Side chains at the interface of a minibinder and GrpE

The starting design is a 64-residue minibinder that lays two helices against bacterial GrpE. Every structure and change in binding described here comes from computation, not experiment.

GrpE target sequence: MAEEIKEESQNKEEQNSVSDCEKQRDEYLDGWKRAKADLINYKRDESRRFEAIVKFANEAIVKDLITVLDSFDLALVTLGGEEDSKTQKGLYLIRRQLEDIMKLSGLERVIVSVGQPFDPGLQEAVAEVESDKAPGTIVEEVENGYTLHGKLIRPARVKVAK

Starting binder sequence: SREREREIEIARSDFKKYAKAIEPEGWENLKEAQLDFYRDVYGFSDEEVRELRRKLEETIRELQ

In silico complex, binder last:
């Protein structure tokens, strides 16, 4: 009876030790699976961050250069009715060349089509005007809009029919 | 092509914006400046230049 109790007690302790080992193994496996998932998520998130940095590193200078494009637009308007054709052609050439260079960095023009519905995702309505077009239809583009790698950095400004 | 059509629409949009702000006597010079740019710098074919010219002339008629 004493040896039977001692042997049974040792067998329970050995079974408990094996059960504790298997439980700890399963906990480590779960931890490893969680760590692996976290690493995959981290690598994906880091790749997205790096892509955004590369795409948008020049955003500030691009926004500033857009104001230079606006200044060329003003010069073309101010001079176009009173200057010789050579000066106007030169201004337009430089204006387009500058925009084309920025396009290489991912700049794109927001296309505005008169007669189409207003698109608040890409456009800003600056006035509602009397028109024979249906209400909410674009009547006129007032200011160019731009995206940088698909991100809106300046909305096109339009007049819409009321 | 789609990219060429996009450029034609940009040119028409620019023409409308400039033309509304200048005297009509300057519209022909503006049109020729755009045509020269697309022919000589952007590289439009003769057919593409004719299509742009047609579109810009249509735009001039609309503004008159």
């Amino acid at each position: 009876m004493a040896e039977e109790i001692k042997e049974e007690s040792q067998n329970k302790e050995e079974q408990n030790s094996v059960s504790d080992c298997e439980k700890q193994r399963d906990e480590y496996l779960d931890g490893w699976k969680r760590a692996k998932a976290d690493l995959i998520n981290y690598k994906r998130d880091e790749s997205r961050r790096f892509e955004a940095i590369v795409k948008f590193a020049n955003e500030a200078i691009v926004k500033d250069l857009i104001t230079v494009l606006d200044s060329f637009d003003l010069a073309l308007v101010t001079l176009g009715g009173e200057e010789d054709s050579k000066t106007q052609k030169g201004l337009y050439l430089i204006r387009r060349q500058l925009e084309d260079i920025m396009k290489l960095s991912g700049l794109e023009r927001v296309i505005v089509s008169v007669g189409q519905p207003f698109d608040p995702g890409l456009q800003e309505a600056v006035a509602e005007v009397e028109s024979d077009k249906a209400p909410g239809t674009i009547v006129e583009e007032v200011e160019n809009g731009y995206t940088l790698h698909g991100k809106l950095i300046r909305p096109a400004r339009v007049k819409v029919a009321k | 092509s789609r990219e060429r059509e996009r450029e034609i629409e940009i040119a028409r949009s620019d023409f409308k914006k400039y033309a509304k702000a200048i005297e009509p006597e300057g519209w022909e010079n503006l049109k020729e400046a755009q045509l020269d740019f697309y022919r000589d710098v952007y590289g439009f074919s003769d057919e593409e230049v004719r299509e742009l010219r047609r579109k810009l002339e249509e735009t001039i008629r609309e503004l008159q």

The binder's first helix runs past charged target residues, including K103, E108, R109 and E141, and on toward L76 and V77. Its second helix lies against the target's K89, Y92, L93 and R96. Each step makes a substitution in the parent sequence, meaning the best binder so far, and is compared with it.

1. What does D to E at position 14 of the binder do? The modelled interaction gets much weaker, with no reliable pose. From the first helix, D14 forms salt bridges with the target's R96 and R109. Glutamate keeps the charge but reaches one carbon farther, so side-chain length probably matters here.

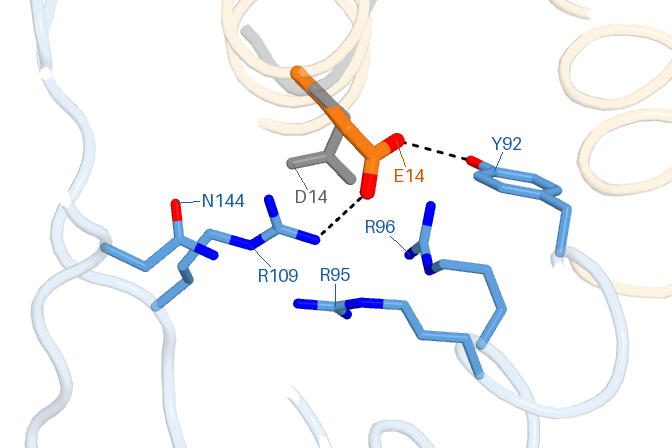
D to E at position 14 is shown near target R96 and R109, with the old side chain gray, the new one orange and target residues blue. The close-ups each come from a single predicted structure, whose polar contacts are dashed; a bond that most other predictions lack is treated as absent in the text.

2. How does N to E at position 29, in the second helix, fare? It is predicted to weaken binding greatly, and no convincing complex forms. N29 rests against the target's S85. Glutamate may be repelled by the target's nearby E83 and D84, though the original contact alone does not explain so large a loss.

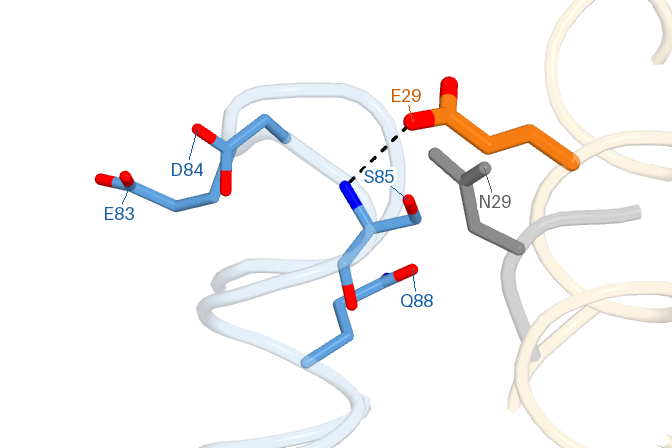
N to E at position 29 is shown with target E83, D84, S85 and Q88.

3. What follows from Y to W at position 18? The modelled interface deteriorates sharply, leaving the binder's placement uncertain. Y18, in the first helix, packs against the target's D73, L76 and Y92 and hydrogen-bonds to D73 and R95. Tryptophan's double ring is probably too bulky for that space.

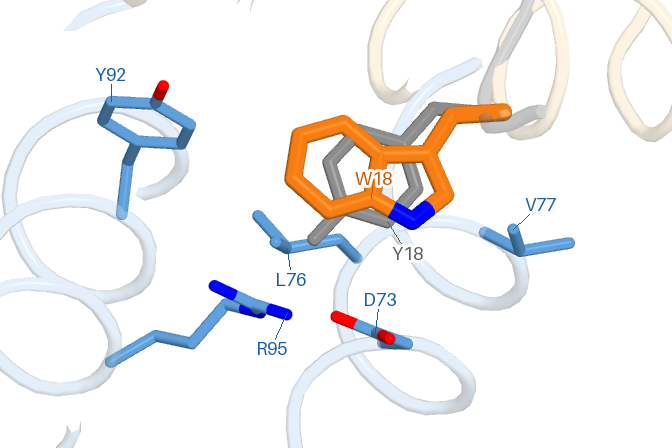
Y to W at position 18 is shown with target D73, L76, Y92 and R95.

4. What happens with K to N at position 17? Predicted binding stays about the same. K17, in the first helix, makes a salt bridge with the target's E141 and a hydrogen bond to N144, but lies near the positive R109. Asparagine simply hydrogen-bonds to E141, so lost attraction and relieved repulsion may cancel. The parent sequence keeps lysine.

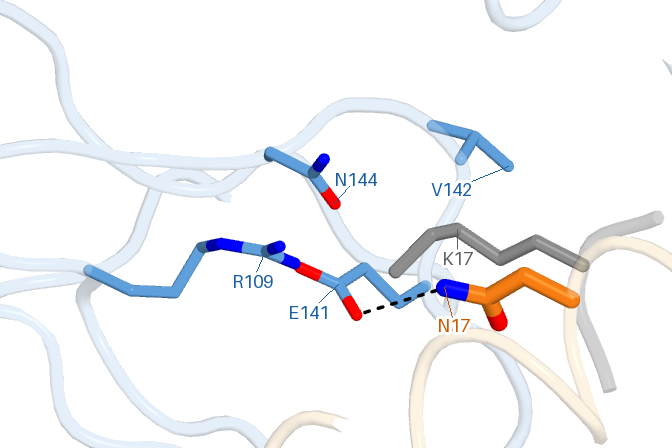
K to N at position 17 is shown with target R109, E141 and N144.

5. What is the effect of Y to L at position 42? The modelled interaction becomes far weaker and lacks a dependable pose. Y42, in the second helix, only grazes the target's D100 and K103, so its contacts say little about why. Leucine has neither the flat ring nor the hydroxyl that could suit these charged neighbours.

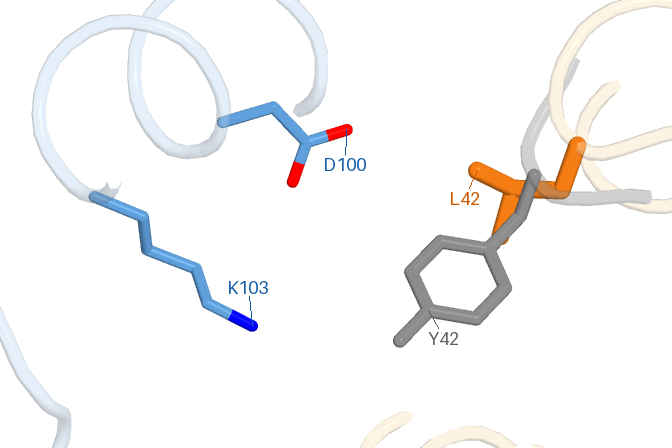
Y to L at position 42 is shown with target D100 and K103.

6. How does R to M at position 6 turn out? Binding is predicted to weaken severely, with no clear docking arrangement. R6, in the first helix, pairs with the target's E108, hydrogen-bonds to the backbone of R109 and lies against I111. Methionine could supply packing but neither polar interaction, which likely accounts for the loss.

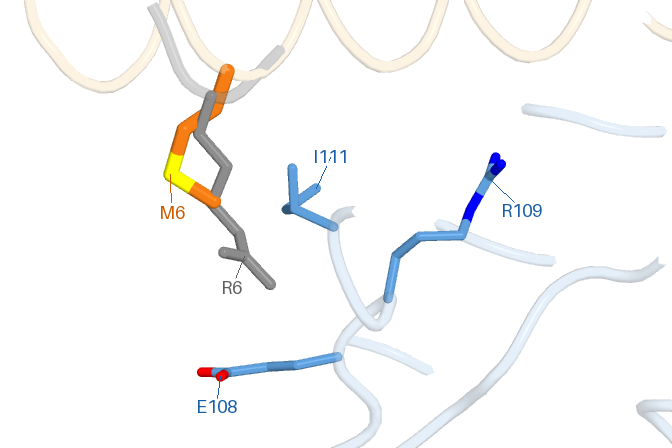
R to M at position 6 is shown with target E108, R109 and I111.

7. What comes of D to N at position 36? The modelled interface deteriorates greatly, and the pose becomes doubtful. D36, in the second helix, touches the target's K89 and forms a salt bridge with it. Asparagine is similar in shape but neutral, suggesting that the charge matters in this arrangement.

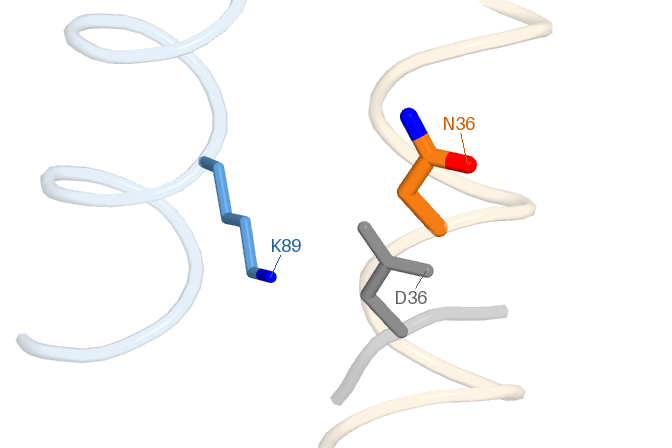
D to N at position 36 is shown with target K89.

8. What does F to D at position 37 bring? The modelled interaction gets much weaker, without a trustworthy placement. F37 extends from the second helix onto the target's Y92, L93 and R96. A small, charged aspartate probably cannot cover this surface and would be costly to shield from water.

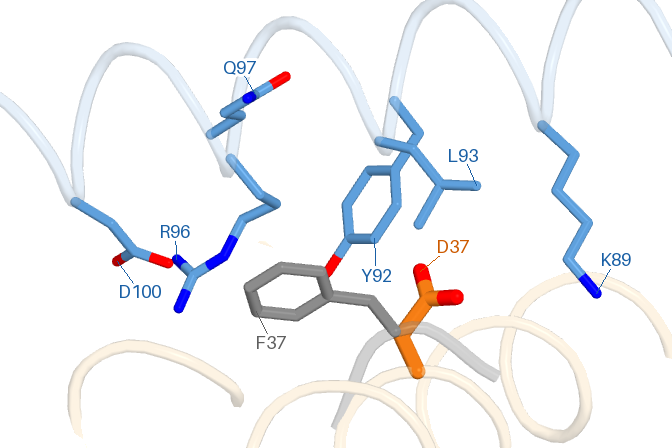
F to D at position 37 is shown with target Y92, L93 and R96.

9. What about D to A at position 14? This is predicted to weaken binding drastically, and no credible pose emerges. Alanine cannot make aspartate's salt bridges to the target's R96 and R109. Together with step 1, this suggests a need for both negative charge and short reach.

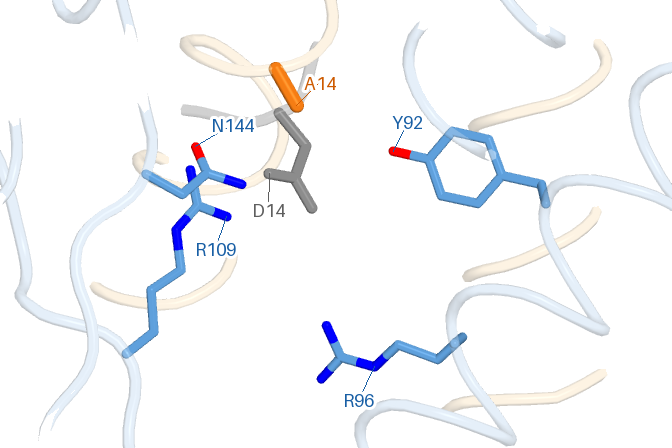
D to A at position 14 is shown with target R96 and R109.

10. Where does Q to Y at position 34 lead? The modelled interface improves, and Y34 enters the parent sequence. Q34, in the second helix, packs against the target's Y92 and hydrogen-bonds to it; tyrosine keeps only the packing. The binder also shifts: its D14 gains contact with target Y92, its E9 replaces I10 against target I111, and its K17 leaves target R109 and E141. The benefit may come from ring packing, the new pose, or both.

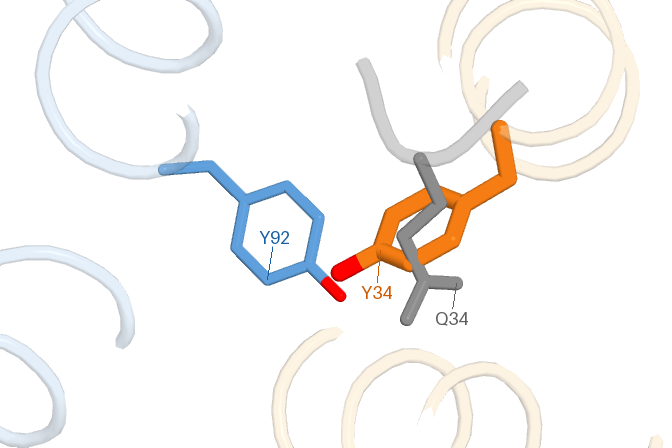
Q to Y at position 34 is shown with target Y92.

11. How does K to R at position 17 compare? The modelled interaction is essentially unchanged, so lysine stays. K17 now packs on the target's V77 and forms a salt bridge with D73. Arginine still touches V77 but pairs with E141 instead, hydrogen-bonds to N144 and approaches the like-charged R109. This position seems to accept several polar arrangements.

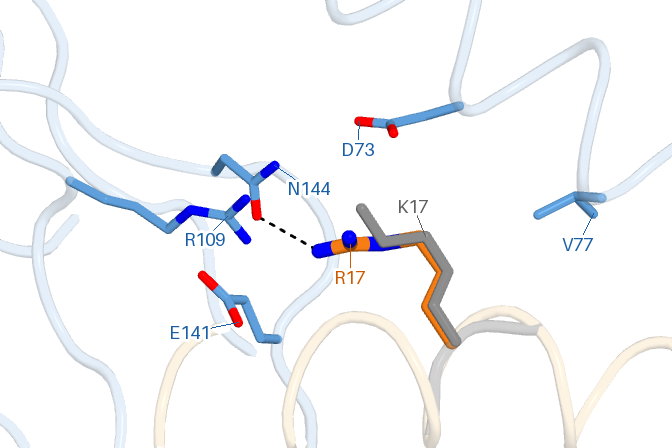
K to R at position 17 is shown with target D73, V77, R109, E141 and N144.

12. What results from Y to R at position 18? The modelled interface deteriorates badly, and the binder has no well-defined seat. Y18 now hydrogen-bonds to the target's D73 and packs against L76, V77 and Y92. Arginine might pair with D73, but its flexible, charged side chain is probably a poor match for the nonpolar surface.

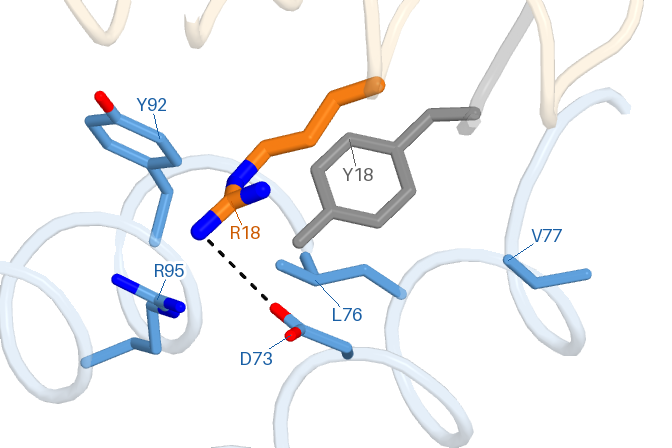
Y to R at position 18 is shown with target D73, L76, V77 and Y92.

13. And Y to F at position 18? Predicted binding holds about level, and the parent sequence retains tyrosine. Phenylalanine gives up the hydrogen bond but packs against the target's D73, L76, V77 and Y92. Taken with tryptophan and arginine, this points to a single aromatic ring as the key feature, with the hydroxyl optional.

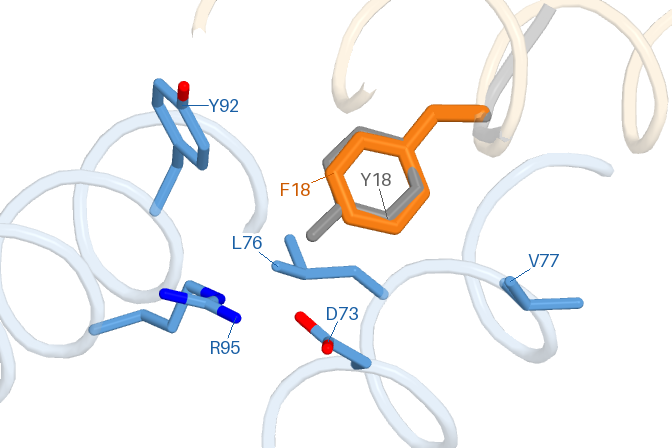
Y to F at position 18 is shown with target D73, L76, V77 and Y92.

14. What does R to F at position 6 do? The modelled interaction weakens steeply, and no firm pose is found. Like methionine, phenylalanine cannot reproduce arginine's salt bridge to the target's E108 or its hydrogen bond to the R109 backbone. Nonpolar contact with I111 is apparently not enough.

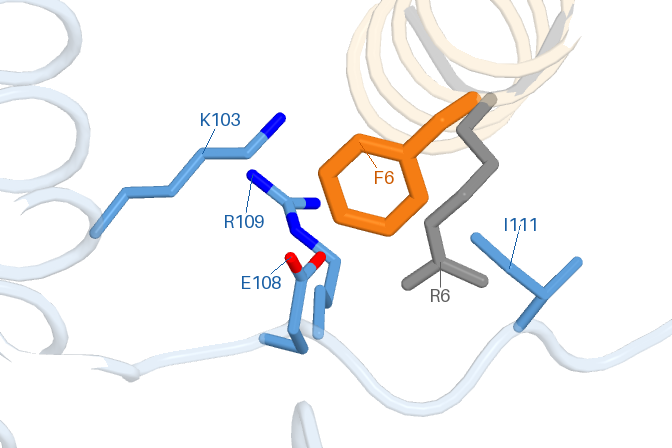
R to F at position 6, laid onto the earlier design's pose, is shown with target E108, R109 and I111.

15. How does K to R at position 16 fare? It is predicted to strengthen binding, and R16 is carried forward. K16, in the first helix, scarcely reaches the target's V114, whereas arginine packs against it, plausibly helped by its longer, flat-ended side chain. The binder's K17 also gains a hydrogen bond to target N144 and loses its packing on D73.

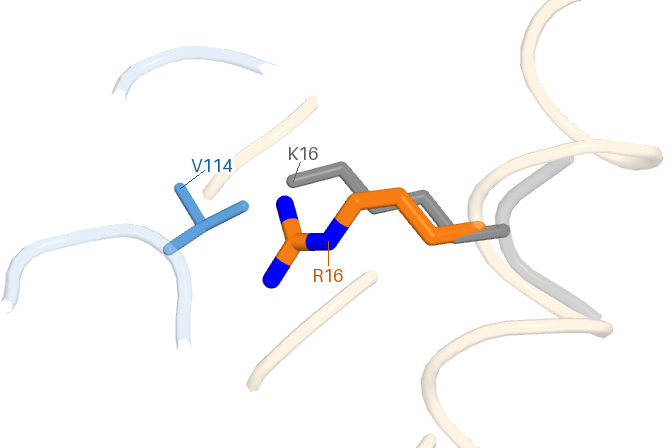
K to R at position 16 is shown with target V114.

16. What follows from Y to W at position 42? The modelled interface deteriorates greatly. By now Y42 both packs against and hydrogen-bonds to the target's R96 and D100, and tryptophan keeps only the packing. The binder's V41 also loses target L93, while its K17 nears the positive R109. Since leucine also fared poorly, tyrosine's shape and hydroxyl may both matter.

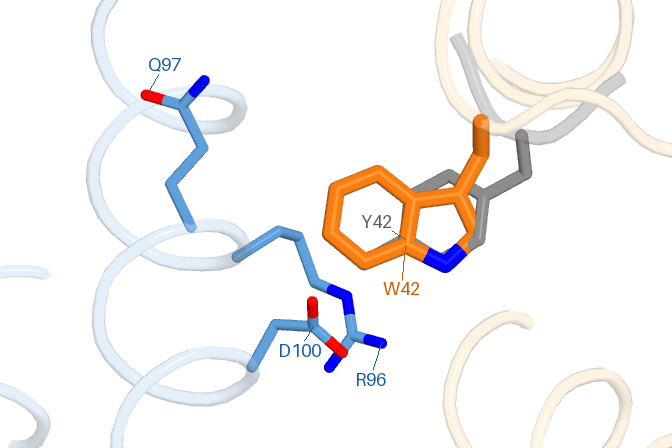
Y to W at position 42 is shown with target R96 and D100.

17. What happens with A to R at position 21? The modelled interaction gets far weaker. Both side chains touch the target's V77 from the first helix, but with arginine the binder's K17 loses its packing on V77, and Y42 its packing on target R96. The added bulk may keep the helices from sitting closely.

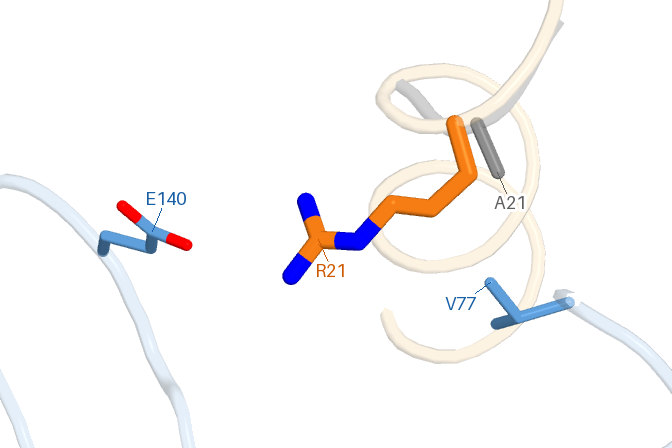
A to R at position 21 is shown with target V77 and E140.

18. What is the effect of Y to F at position 34? The modelled interaction gets stronger, and F34 joins the parent sequence. Both rings pack on the target's Y92, so dropping a hydroxyl that makes no bond to the target may help. Elsewhere, the binder's K17 regains packing on target D73, while its D14 moves near that same negative residue. These contacts only partly explain the gain.

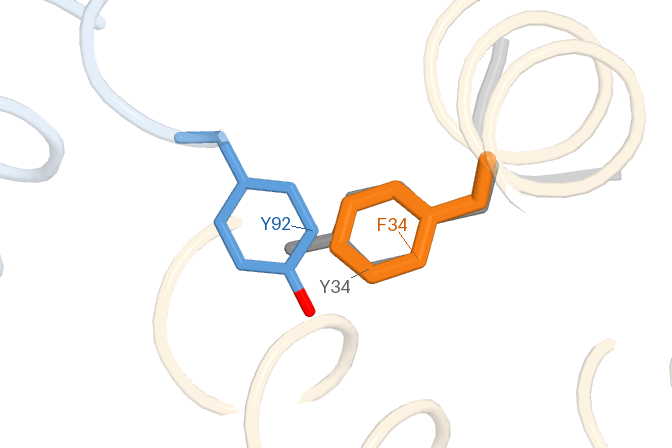
Y to F at position 34 is shown with target Y92.

The best design overall differs from the start by K to R at position 16 and Q to F at position 34. Its modelled interface is confidently placed, and its predicted binding is far stronger than that of the starting design.

Final binder sequence: SREREREIEIARSDFRKYAKAIEPEGWENLKEAFLDFYRDVYGFSDEEVRELRRKLEETIRELQ

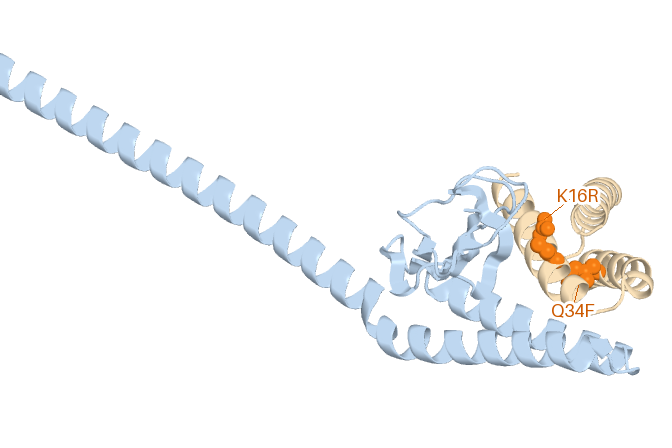
The final complex is shown with the target pale blue, the binder pale orange and the side chains that differ from the start as orange spheres.

Against GrpE, the predictions favor aromatic rings around the target's Y92 and nearby L76, V77 and L93: tyrosine or phenylalanine at binder position 18, and phenylalanine at 34 and 37. Around these, they favor R6 for target E108 and the R109 backbone, the short, acidic D14 for R109, R16 for V114, a small A21 against V77, and Y42 for R96 and D100. Position 17 tolerates lysine, arginine or asparagine. N29 and D36 are best kept, given their behaviour in the starting pose, although neither makes a notable contact in the final one. The predictions argue against tryptophan at 18 or 42, leucine at 42, charged residues at 18, 21, 29 or 37, nonpolar replacements at 6, and lengthening or removing the acid at 14.